A nanobody against an aspartate/glutamate racemase family protein

The most distinctive residue of this site is one of its smallest: an alanine on the face of a helix, against which three of the starting nanobody's side chains converge. It belongs to an aspartate/glutamate racemase family protein from Pseudomonadota, and it lies in a modest nonpolar patch bordered by charged residues and loops.

The target sequence is: MNVTAHFRARPVAGASLGILVLDTRFPRLPGDIAHARTWPFPVQYKVVRGASIEKVVHRGAEGLLPLFLDAARELVDMGVDGIATSCGFLSIFQKELAEQCPVPVAASSLLQVPLVQRLLPSSRRVGVLTFAAERLSAAHLQASGAPPDTPLGDVPADSEFRRSLQEGRAADPSVLRAEVIAAAQDLVQRHPDIGALVVECTNMPAYSADLREHLGMPVYDIVSLVEWFHAGLQPRRFG

The starting nanobody is: DVQLVESGGGLVQPGGSLRLSCAASESSFSKTTMAWYRQGPGEQRELVAVITSKGYTDYADSVKGRFTISRDNAKNMVYLLMSNLRPEDTAVYYCNRAGDGPWGQGTQVTVSS

The two are predicted to dock like this:
Amino acid sequence: MNVTAHFRARPVAGASLGILVLDTRFPRLPGDIAHARTWPFPVQYKVVRGASIEKVVHRGAEGLLPLFLDAARELVDMGVDGIATSCGFLSIFQKELAEQCPVPVAASSLLQVPLVQRLLPSSRRVGVLTFAAERLSAAHLQASGAPPDTPLGDVPADSEFRRSLQEGRAADPSVLRAEVIAAAQDLVQRHPDIGALVVECTNMPAYSADLREHLGMPVYDIVSLVEWFHAGLQPRRFG
Amino acid sequence: DVQLVESGGGLVQPGGSLRLSCAASESSFSKTTMAWYRQGPGEQRELVAVITSKGYTDYADSVKGRFTISRDNAKNMVYLLMSNLRPEDTAVYYCNRAGDGPWGQGTQVTVSS
Repeated sequence: MNVTAHFRARPVAGASLGILVLDTRFPRLPGDIAHARTWPFPVQYKVVRGASIEKVVHRGAEGLLPLFLDAARELVDMGVDGIATSCGFLSIFQKELAEQCPVPVAASSLLQVPLVQRLLPSSRRVGVLTFAAERLSAAHLQASGAPPDTPLGDVPADSEFRRSLQEGRAADPSVLRAEVIAAAQDLVQRHPDIGALVVECTNMPAYSADLREHLGMPVYDIVSLVEWFHAGLQPRRFG
Repeated sequence: DVQLVESGGGLVQPGGSLRLSCAASESSFSKTTMAWYRQGPGEQRELVAVITSKGYTDYADSVKGRFTISRDNAKNMVYLLMSNLRPEDTAVYYCNRAGDGPWGQGTQVTVSS
């Protein structure tokens, strides 16, 4: 019997999942990765100081890996058994984080693309809805195992969605919902062979049910990835 | 500062129609999501209709099928065509850059009866 699993010398007990959060300050809804009530299990959060949307998304996260590694080590020291990140663009760090962290790492909802593709007939493919398609490169896709020609959709650069997140402003949820739905509909219209959607942006899952209803296809996001990931960290007991 | 000027309101009979207009001073208008809101007496401001930069539209349930939002990006204009008006549509109507105050003075719509 492993009694130490019950009373390990850790500062915090009971939270198997740690989440690395970008250094951002905008209002969040349930469904956002960094809203604590999104999760049906306890989570630990660590803000990665200096990791802004500008640096991670628009500047390719250049030079930021050490900040994420240091924050990940702090989460491990607090007692987490696995780590997720708050931005799907961090797929480019997936290999390095997994190699250097002593716990498993799920750096992006994009990790789901290869799995979801196997659920579809060969005539259909996975589309990706992202924060900024012009910044989600073939390297980001390849790092998650997604095909380099994966169809991409996004919210426009001047959208309320982008401005709200980048400026830290409150925004009308009904307007944000309309922008996210419009982006997904545009994507599917341009690529009618899409049979499922993976949402890259960890701030969009509040709208995933609306996307499912409007598109008539399965929608996967950071919530589905993290819940799947957590199930491996804390498998349910039966009986 | 962006200025939004609403017009086209007035007094109308139930079942009637009105077309509201919103003029925007900002030249980047074609890249923004725009919305109509309304505020009835003693009520909170509520979203009526939204139109994205690419033309996707959505409506409050209370106005679906009766109201149509549209835009003319060349003229920096947003419109709200209101048909089959009801007394409960009585309100001050405001155009806004999707929750990005400040608010204009609005235009009064009164449906008498």

Every structure here is predicted and every outcome comes from comparing modelled interfaces, so nothing has been measured. Residues are numbered sequentially along each chain, without an antibody numbering scheme.

That alanine is the target's Ala178, and the binder covers it with Val50, Thr52 and Tyr56 of CDR2. On either side, binder Lys54 pairs with target Asp186 and binder Asp58 with target Arg177. CDR1 reaches target Asp158, Val175 and Glu179, framework Tyr37 hydrogen bonds to target Asp172, and CDR3 faces a charged cluster of target Glu160, Arg163 and Arg169.

The first variant is p.Thr32Ile + p.Thr52Val. Thr32 in CDR1 has no steady contact with the target, while Thr52 rests against target Ala178, Glu179 and Ala182. The modelled interface improves, and both mutations are carried forward. Val52 keeps the same three partners, and Ile32 just grazes target Asp158. Replacing a hydroxyl with a methyl plausibly suits a surface built on two alanines, although the two mutations cannot be credited separately.

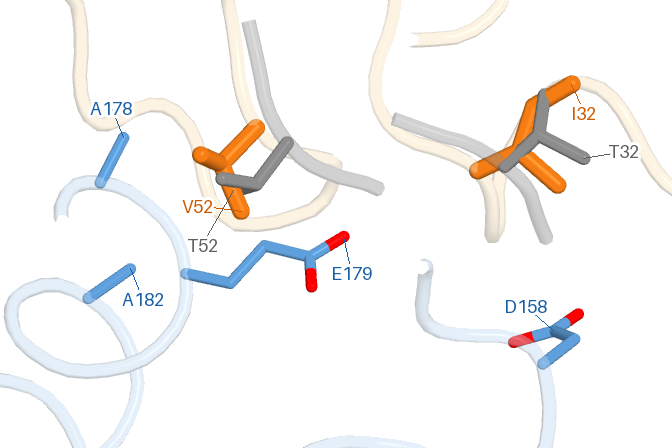
The p.Thr32Ile + p.Thr52Val mutations, with old side chains in gray, new ones in orange, and target Asp158, Ala178, Glu179 and Ala182 in blue. Dashes in these pictures mark polar contacts in a single prediction; the description keeps to bonds found in a majority of the models.

Next, p.Ala98Gly removes a methyl group in CDR3, where the alanine lies against target Glu160 and Val175. The modelled interface improves greatly, making this the best design so far. Gly98 forms a backbone-to-backbone hydrogen bond with target Asp172, and binder Tyr37 now also packs against that aspartate. Binder Asp100 gives up its salt bridge to target Arg163 but escapes the like charge of Glu160. Probably the small, flexible glycine lets the main chain settle closer to the target loop.

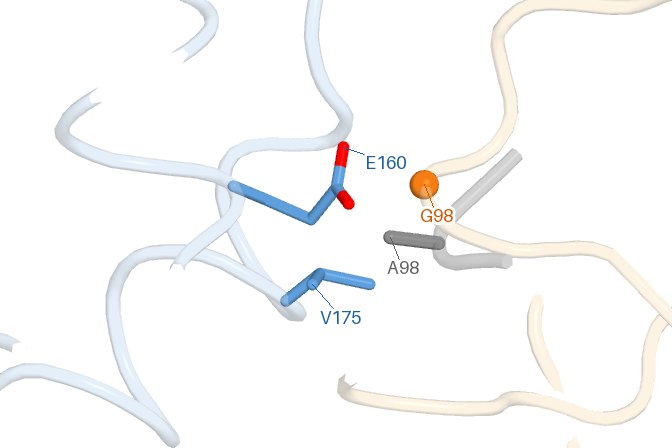
The p.Ala98Gly mutation beside target Glu160 and Val175.

On that background comes p.Thr33Asn + p.Asp100Thr. Thr33 in CDR1 touches target Val175 and Glu179 and hydrogen bonds to the latter, while Asp100 forms a salt bridge with target Arg169. The modelled interface deteriorates sharply, and the pair is dropped. Asn33 keeps the hydrogen bond but loses Val175, Thr100 trades the salt bridge for contact with target Ala170, and binder Val52 comes off Glu179. Either lost packing or lost charge could be responsible, and this variant alone cannot say which.

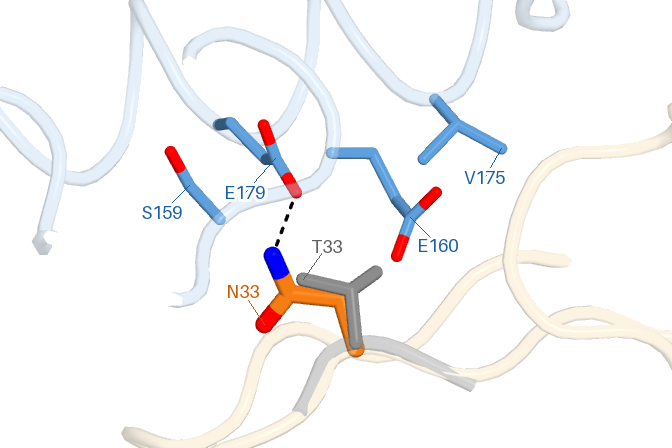
The p.Thr33Asn mutation with target Ser159, Glu160, Val175 and Glu179.

With p.Gly98Lys, a long cationic side chain replaces the glycine whose backbone bonds to target Asp172. The result is a large deterioration. Lys98 lies against target Glu160 but also close to Arg163 and Arg169, and the backbone bond is gone, as is binder Asp100's salt bridge. Bulk and repulsion from the two arginines likely outweigh any attraction to the glutamate.

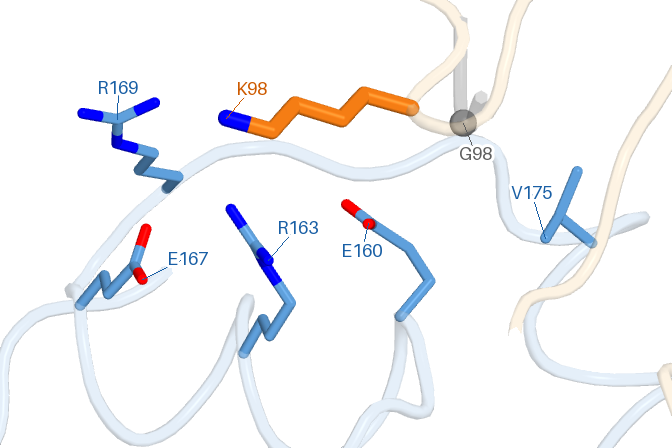
The p.Gly98Lys mutation among target Glu160, Arg163, Arg169 and Val175.

The variant p.Gly98Asn puts a shorter, neutral side chain at the same contact with target Asp172. The modelled interface deteriorates, so glycine stays. Asn98 retains the backbone bond, hydrogen bonds to target Glu160 and touches Ala171, while binder Val50 loses target Val175. The added contacts do not explain the decline, though making room for a side chain may disturb the fit nearby.

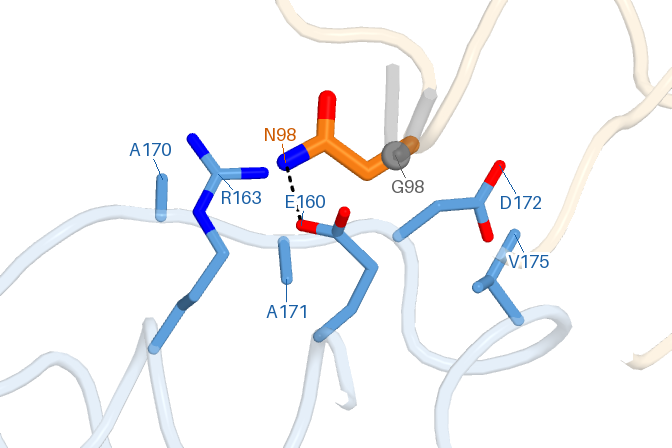
The p.Gly98Asn mutation with target Glu160, Ala171, Asp172 and Val175.

One position earlier is p.Arg97Tyr. In the best design so far, Arg97 forms a salt bridge with target Glu160, hydrogen bonds to the backbone of Asp158 and lies against Arg163 despite their shared charge. Here the modelled interface deteriorates markedly. Tyr97 only brushes Glu160 and Arg163, and the binder also loses Gly98's backbone bond and Val50's contact with target Val175. The arginine seems to anchor CDR3 through polar interactions that a neutral ring cannot reproduce.

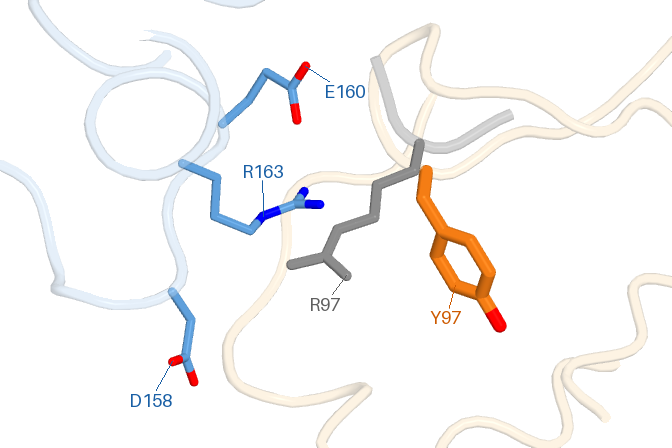
The p.Arg97Tyr mutation facing target Asp158, Glu160 and Arg163.

In CDR2, p.Tyr56Thr + p.Asp58Glu changes the tyrosine that spans target Ala178, Ile181, Ala182 and Gln185, along with the aspartate paired with target Arg177. A large deterioration follows. Thr56 reaches only Ala182, whereas Glu58 keeps the salt bridge and adds contact with Ala178. Elsewhere, binder Leu47 meets target Ser174 and binder Val50 leaves Val175. Reduced coverage of the helix is the likelier cause, but the pair does not isolate it.

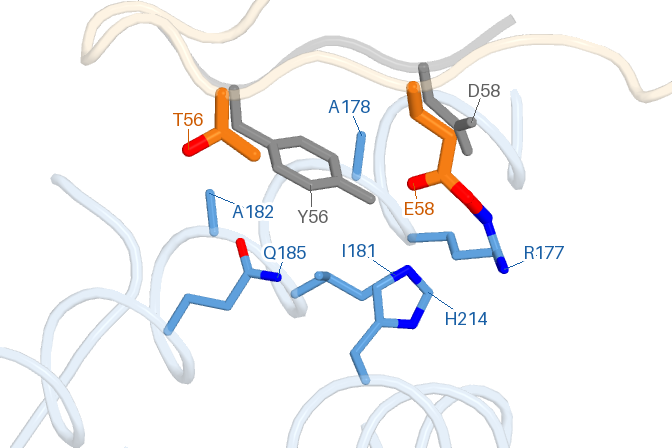
The p.Tyr56Thr + p.Asp58Glu mutations over target Arg177, Ala178, Ile181, Ala182 and Gln185.

The variant p.Gly98Tyr + p.Gly101Arg replaces two CDR3 glycines, the first bonded to target Asp172 and the second in glancing contact with target Arg169. The modelled interface deteriorates severely. The nanobody can no longer be placed with confidence, so there are no new contacts to interpret. Crowding at position 98 and a positive charge near Arg169 are both possible causes.

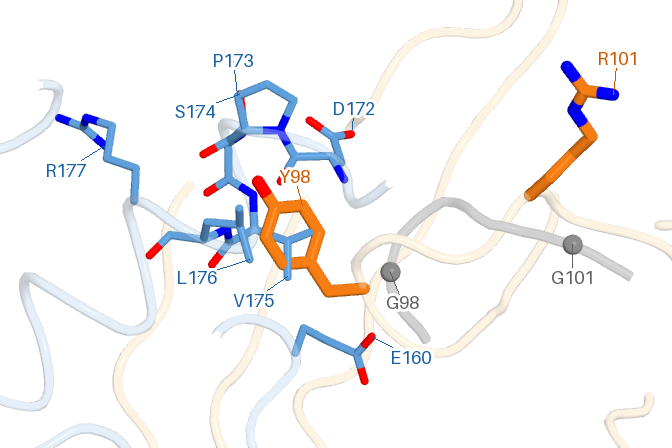
The p.Gly98Tyr + p.Gly101Arg variant laid onto the earlier design's pose, with target Glu160 and Asp172 through Arg177.

In p.Tyr56Thr + p.Gly98Arg, the ring lying along the target helix and the glycine at target Asp172 change together. The deterioration is again large, and the prediction settles on no reliable arrangement. The threonine may cover too little and the arginine may crowd a spot near the target's own arginines, but their shares cannot be separated.

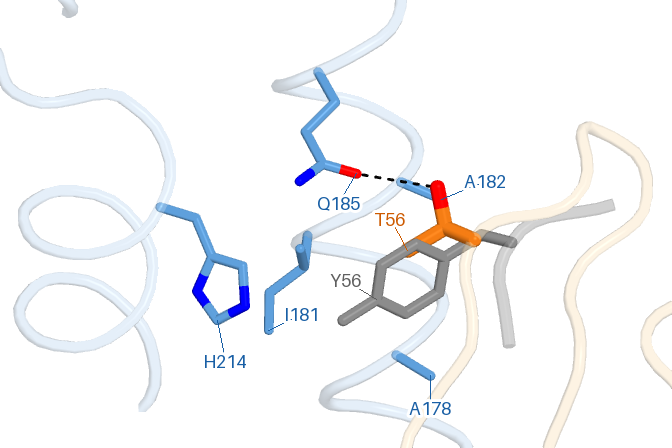
The p.Tyr56Thr mutation of this pair, with target Ala178, Ile181, Ala182, Gln185 and His214.

Taken alone, p.Asp100Thr removes the charge that pairs with target Arg169. The modelled interface is essentially unchanged, and Asp100 is retained. Thr100 hydrogen bonds to target Glu160 and Arg163 and makes a backbone hydrogen bond with Arg169, while binder Thr33, Tyr37 and Arg97 each lose a packing contact. Gains and losses appear to cancel. This also points to Asn33, alone or in combination, as the trouble in the earlier pair containing Thr100.

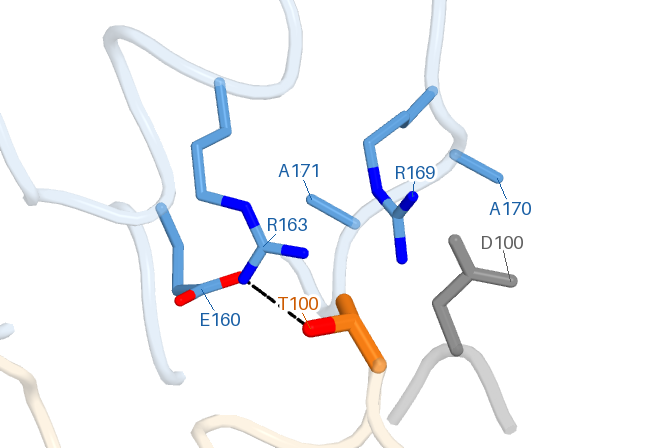
The p.Asp100Thr mutation with target Glu160, Arg163, Arg169, Ala170 and Ala171.

With p.Gly98Val, a branched nonpolar residue takes the place that bonds to the backbone of target Asp172. The modelled interface deteriorates steeply, leaving no trustworthy pose. Valine carries no charge, so its bulk or its restricted backbone geometry is the probable obstacle.

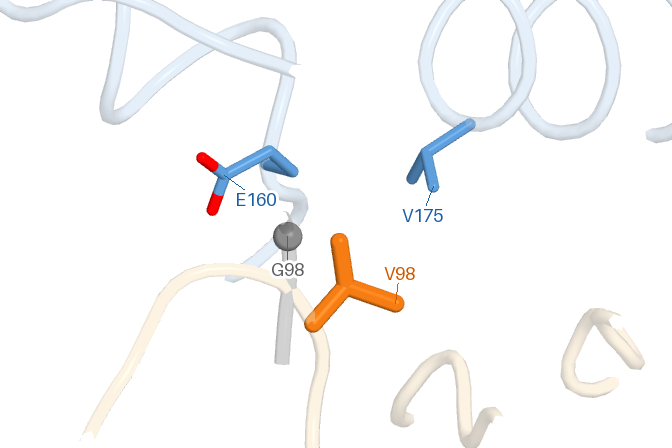
The p.Gly98Val mutation next to target Glu160 and Val175.

Back in CDR1, p.Thr33Ile replaces the threonine that touches target Val175 and hydrogen bonds to Glu179. This brings a large deterioration, and the binder's placement becomes uncertain. Isoleucine keeps the branching but is larger and lacks the hydroxyl. Read alongside Asn33, which keeps the hydrogen bond but loses Val175, it suggests that this position needs compact packing and a polar group together.

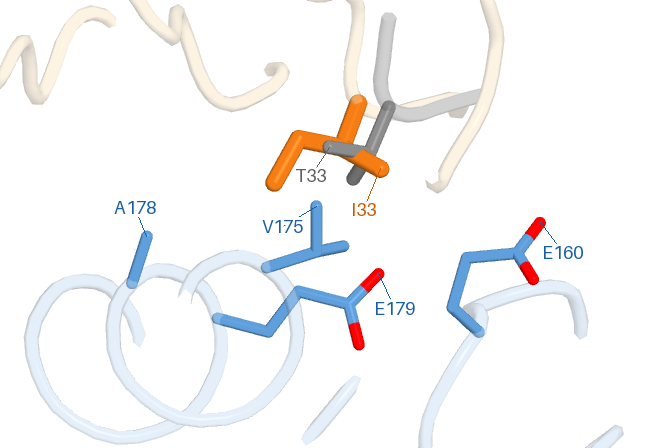
The p.Thr33Ile mutation with target Glu160, Val175, Ala178 and Glu179.

Now p.Tyr56Thr appears by itself, removing the ring from target Ala178, Ile181, Ala182 and Gln185. The modelled interface deteriorates greatly, and no dependable pose emerges. Presumably threonine is too short to cover this stretch of helix. The mutation is enough to account for both earlier pairs that contain it, which leaves the individual effects of Glu58 and Arg98 unknown.

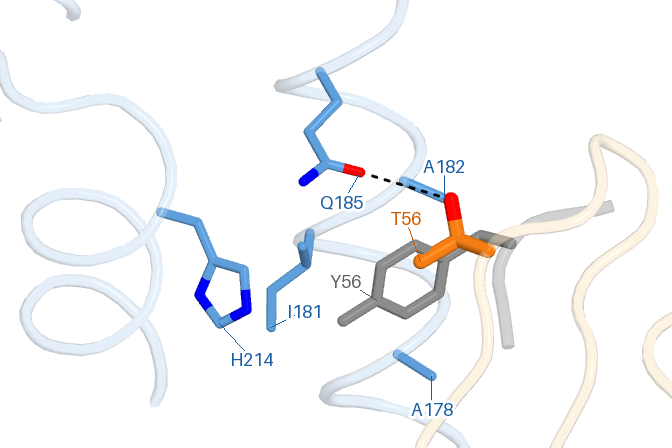
The single p.Tyr56Thr mutation against target Ala178, Ile181, Ala182, Gln185 and His214.

The variant p.Asp100Asn swaps the carboxylate paired with target Arg169 for an amide of similar size. The modelled interface holds about level, and the best design so far stands. Asn100 hydrogen bonds to target Glu160 and makes a backbone hydrogen bond with Arg169, with the same three packing losses seen for Thr100. Neutral polar contacts can apparently stand in for this salt bridge.

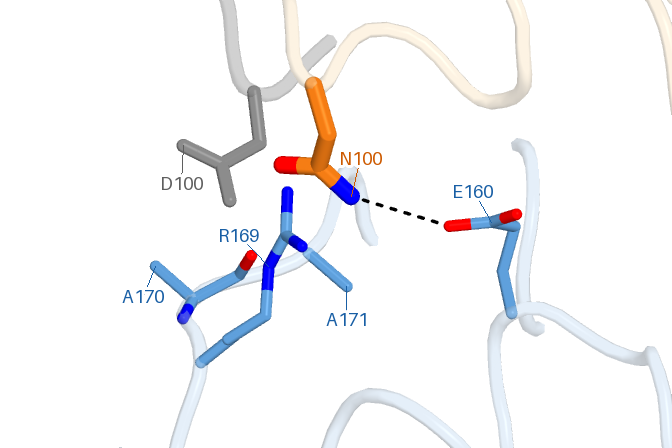
The p.Asp100Asn mutation near target Glu160, Arg169, Ala170 and Ala171.

In p.Tyr56Val, a small hydrophobic residue replaces the tyrosine that stretches from target Ala178 to Gln185. The modelled interface deteriorates substantially. Val56 touches only Ala182, losing Ala178, Ile181 and Gln185. Nonpolar character without the ring's reach seems insufficient.

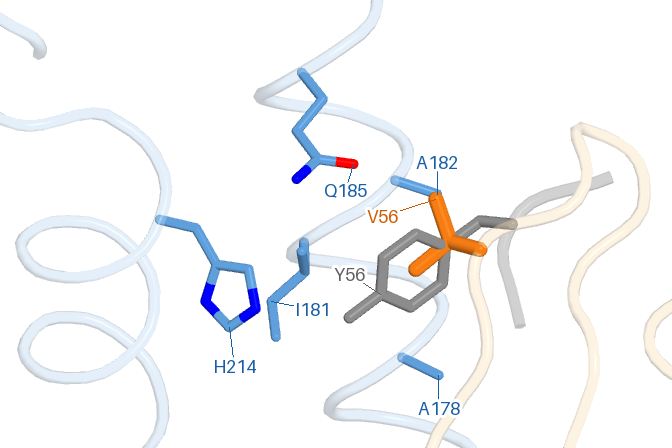
The p.Tyr56Val mutation with target Ala178, Ile181, Ala182, Gln185 and His214.

The variant p.Val50Met + p.Tyr56Leu lengthens the residue that sits on target Val175 and Ala178 and puts leucine in place of the ring along the helix. The deterioration is large, and the complex cannot be modelled with confidence. Methionine may overfill its space and leucine may lack the ring's breadth, but neither is tested alone.

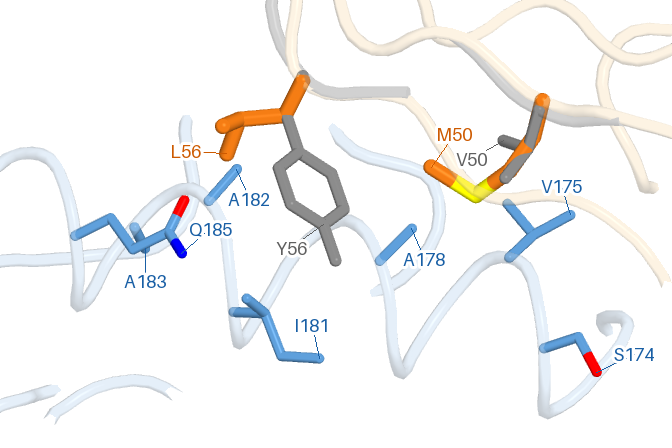
The p.Val50Met + p.Tyr56Leu variant laid onto the earlier design's pose, with target Val175, Ala178, Ile181, Ala182 and Gln185.

The best design overall is therefore p.Thr32Ile + p.Thr52Val + p.Ala98Gly. Its modelled interface is greatly improved over the start and is predicted with confidence.

Its sequence is: DVQLVESGGGLVQPGGSLRLSCAASESSFSKITMAWYRQGPGEQRELVAVIVSKGYTDYADSVKGRFTISRDNAKNMVYLLMSNLRPEDTAVYYCNRGGDGPWGQGTQVTVSS

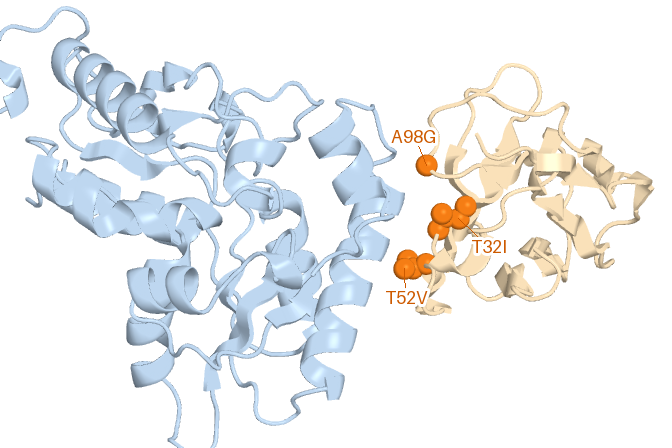
The whole final complex, with the target in pale blue, the binder in pale orange and the side chains that differ from the start as orange spheres.

Along the target helix, the predictions favor broad coverage by a closely fitting binder surface. Binder Tyr56 spans target Ala178 to Gln185, and every variant with a smaller residue there fares much worse. Compact valines at binder positions 50 and 52 fill in beside it, though the gain with Val52 cannot be separated from Ile32. Binder position 33 favors threonine, which both touches target Val175 and hydrogen bonds to Glu179. Binder Lys54 and Asp58 supply flanking salt bridges and Tyr37 meets target Asp172, but their individual importance is untested.

At the target's loops and charged cluster, the predictions favor arginine at binder position 97, engaging target Asp158 and Glu160, followed by glycine at 98, whose backbone meets that of target Asp172. Binder position 100 is more forgiving, with aspartate, asparagine and threonine about equal. The changes to avoid are adding a side chain at 98, especially a bulky or positive one, shrinking Tyr56, and giving up the polar contacts and fit of Thr33 or Arg97.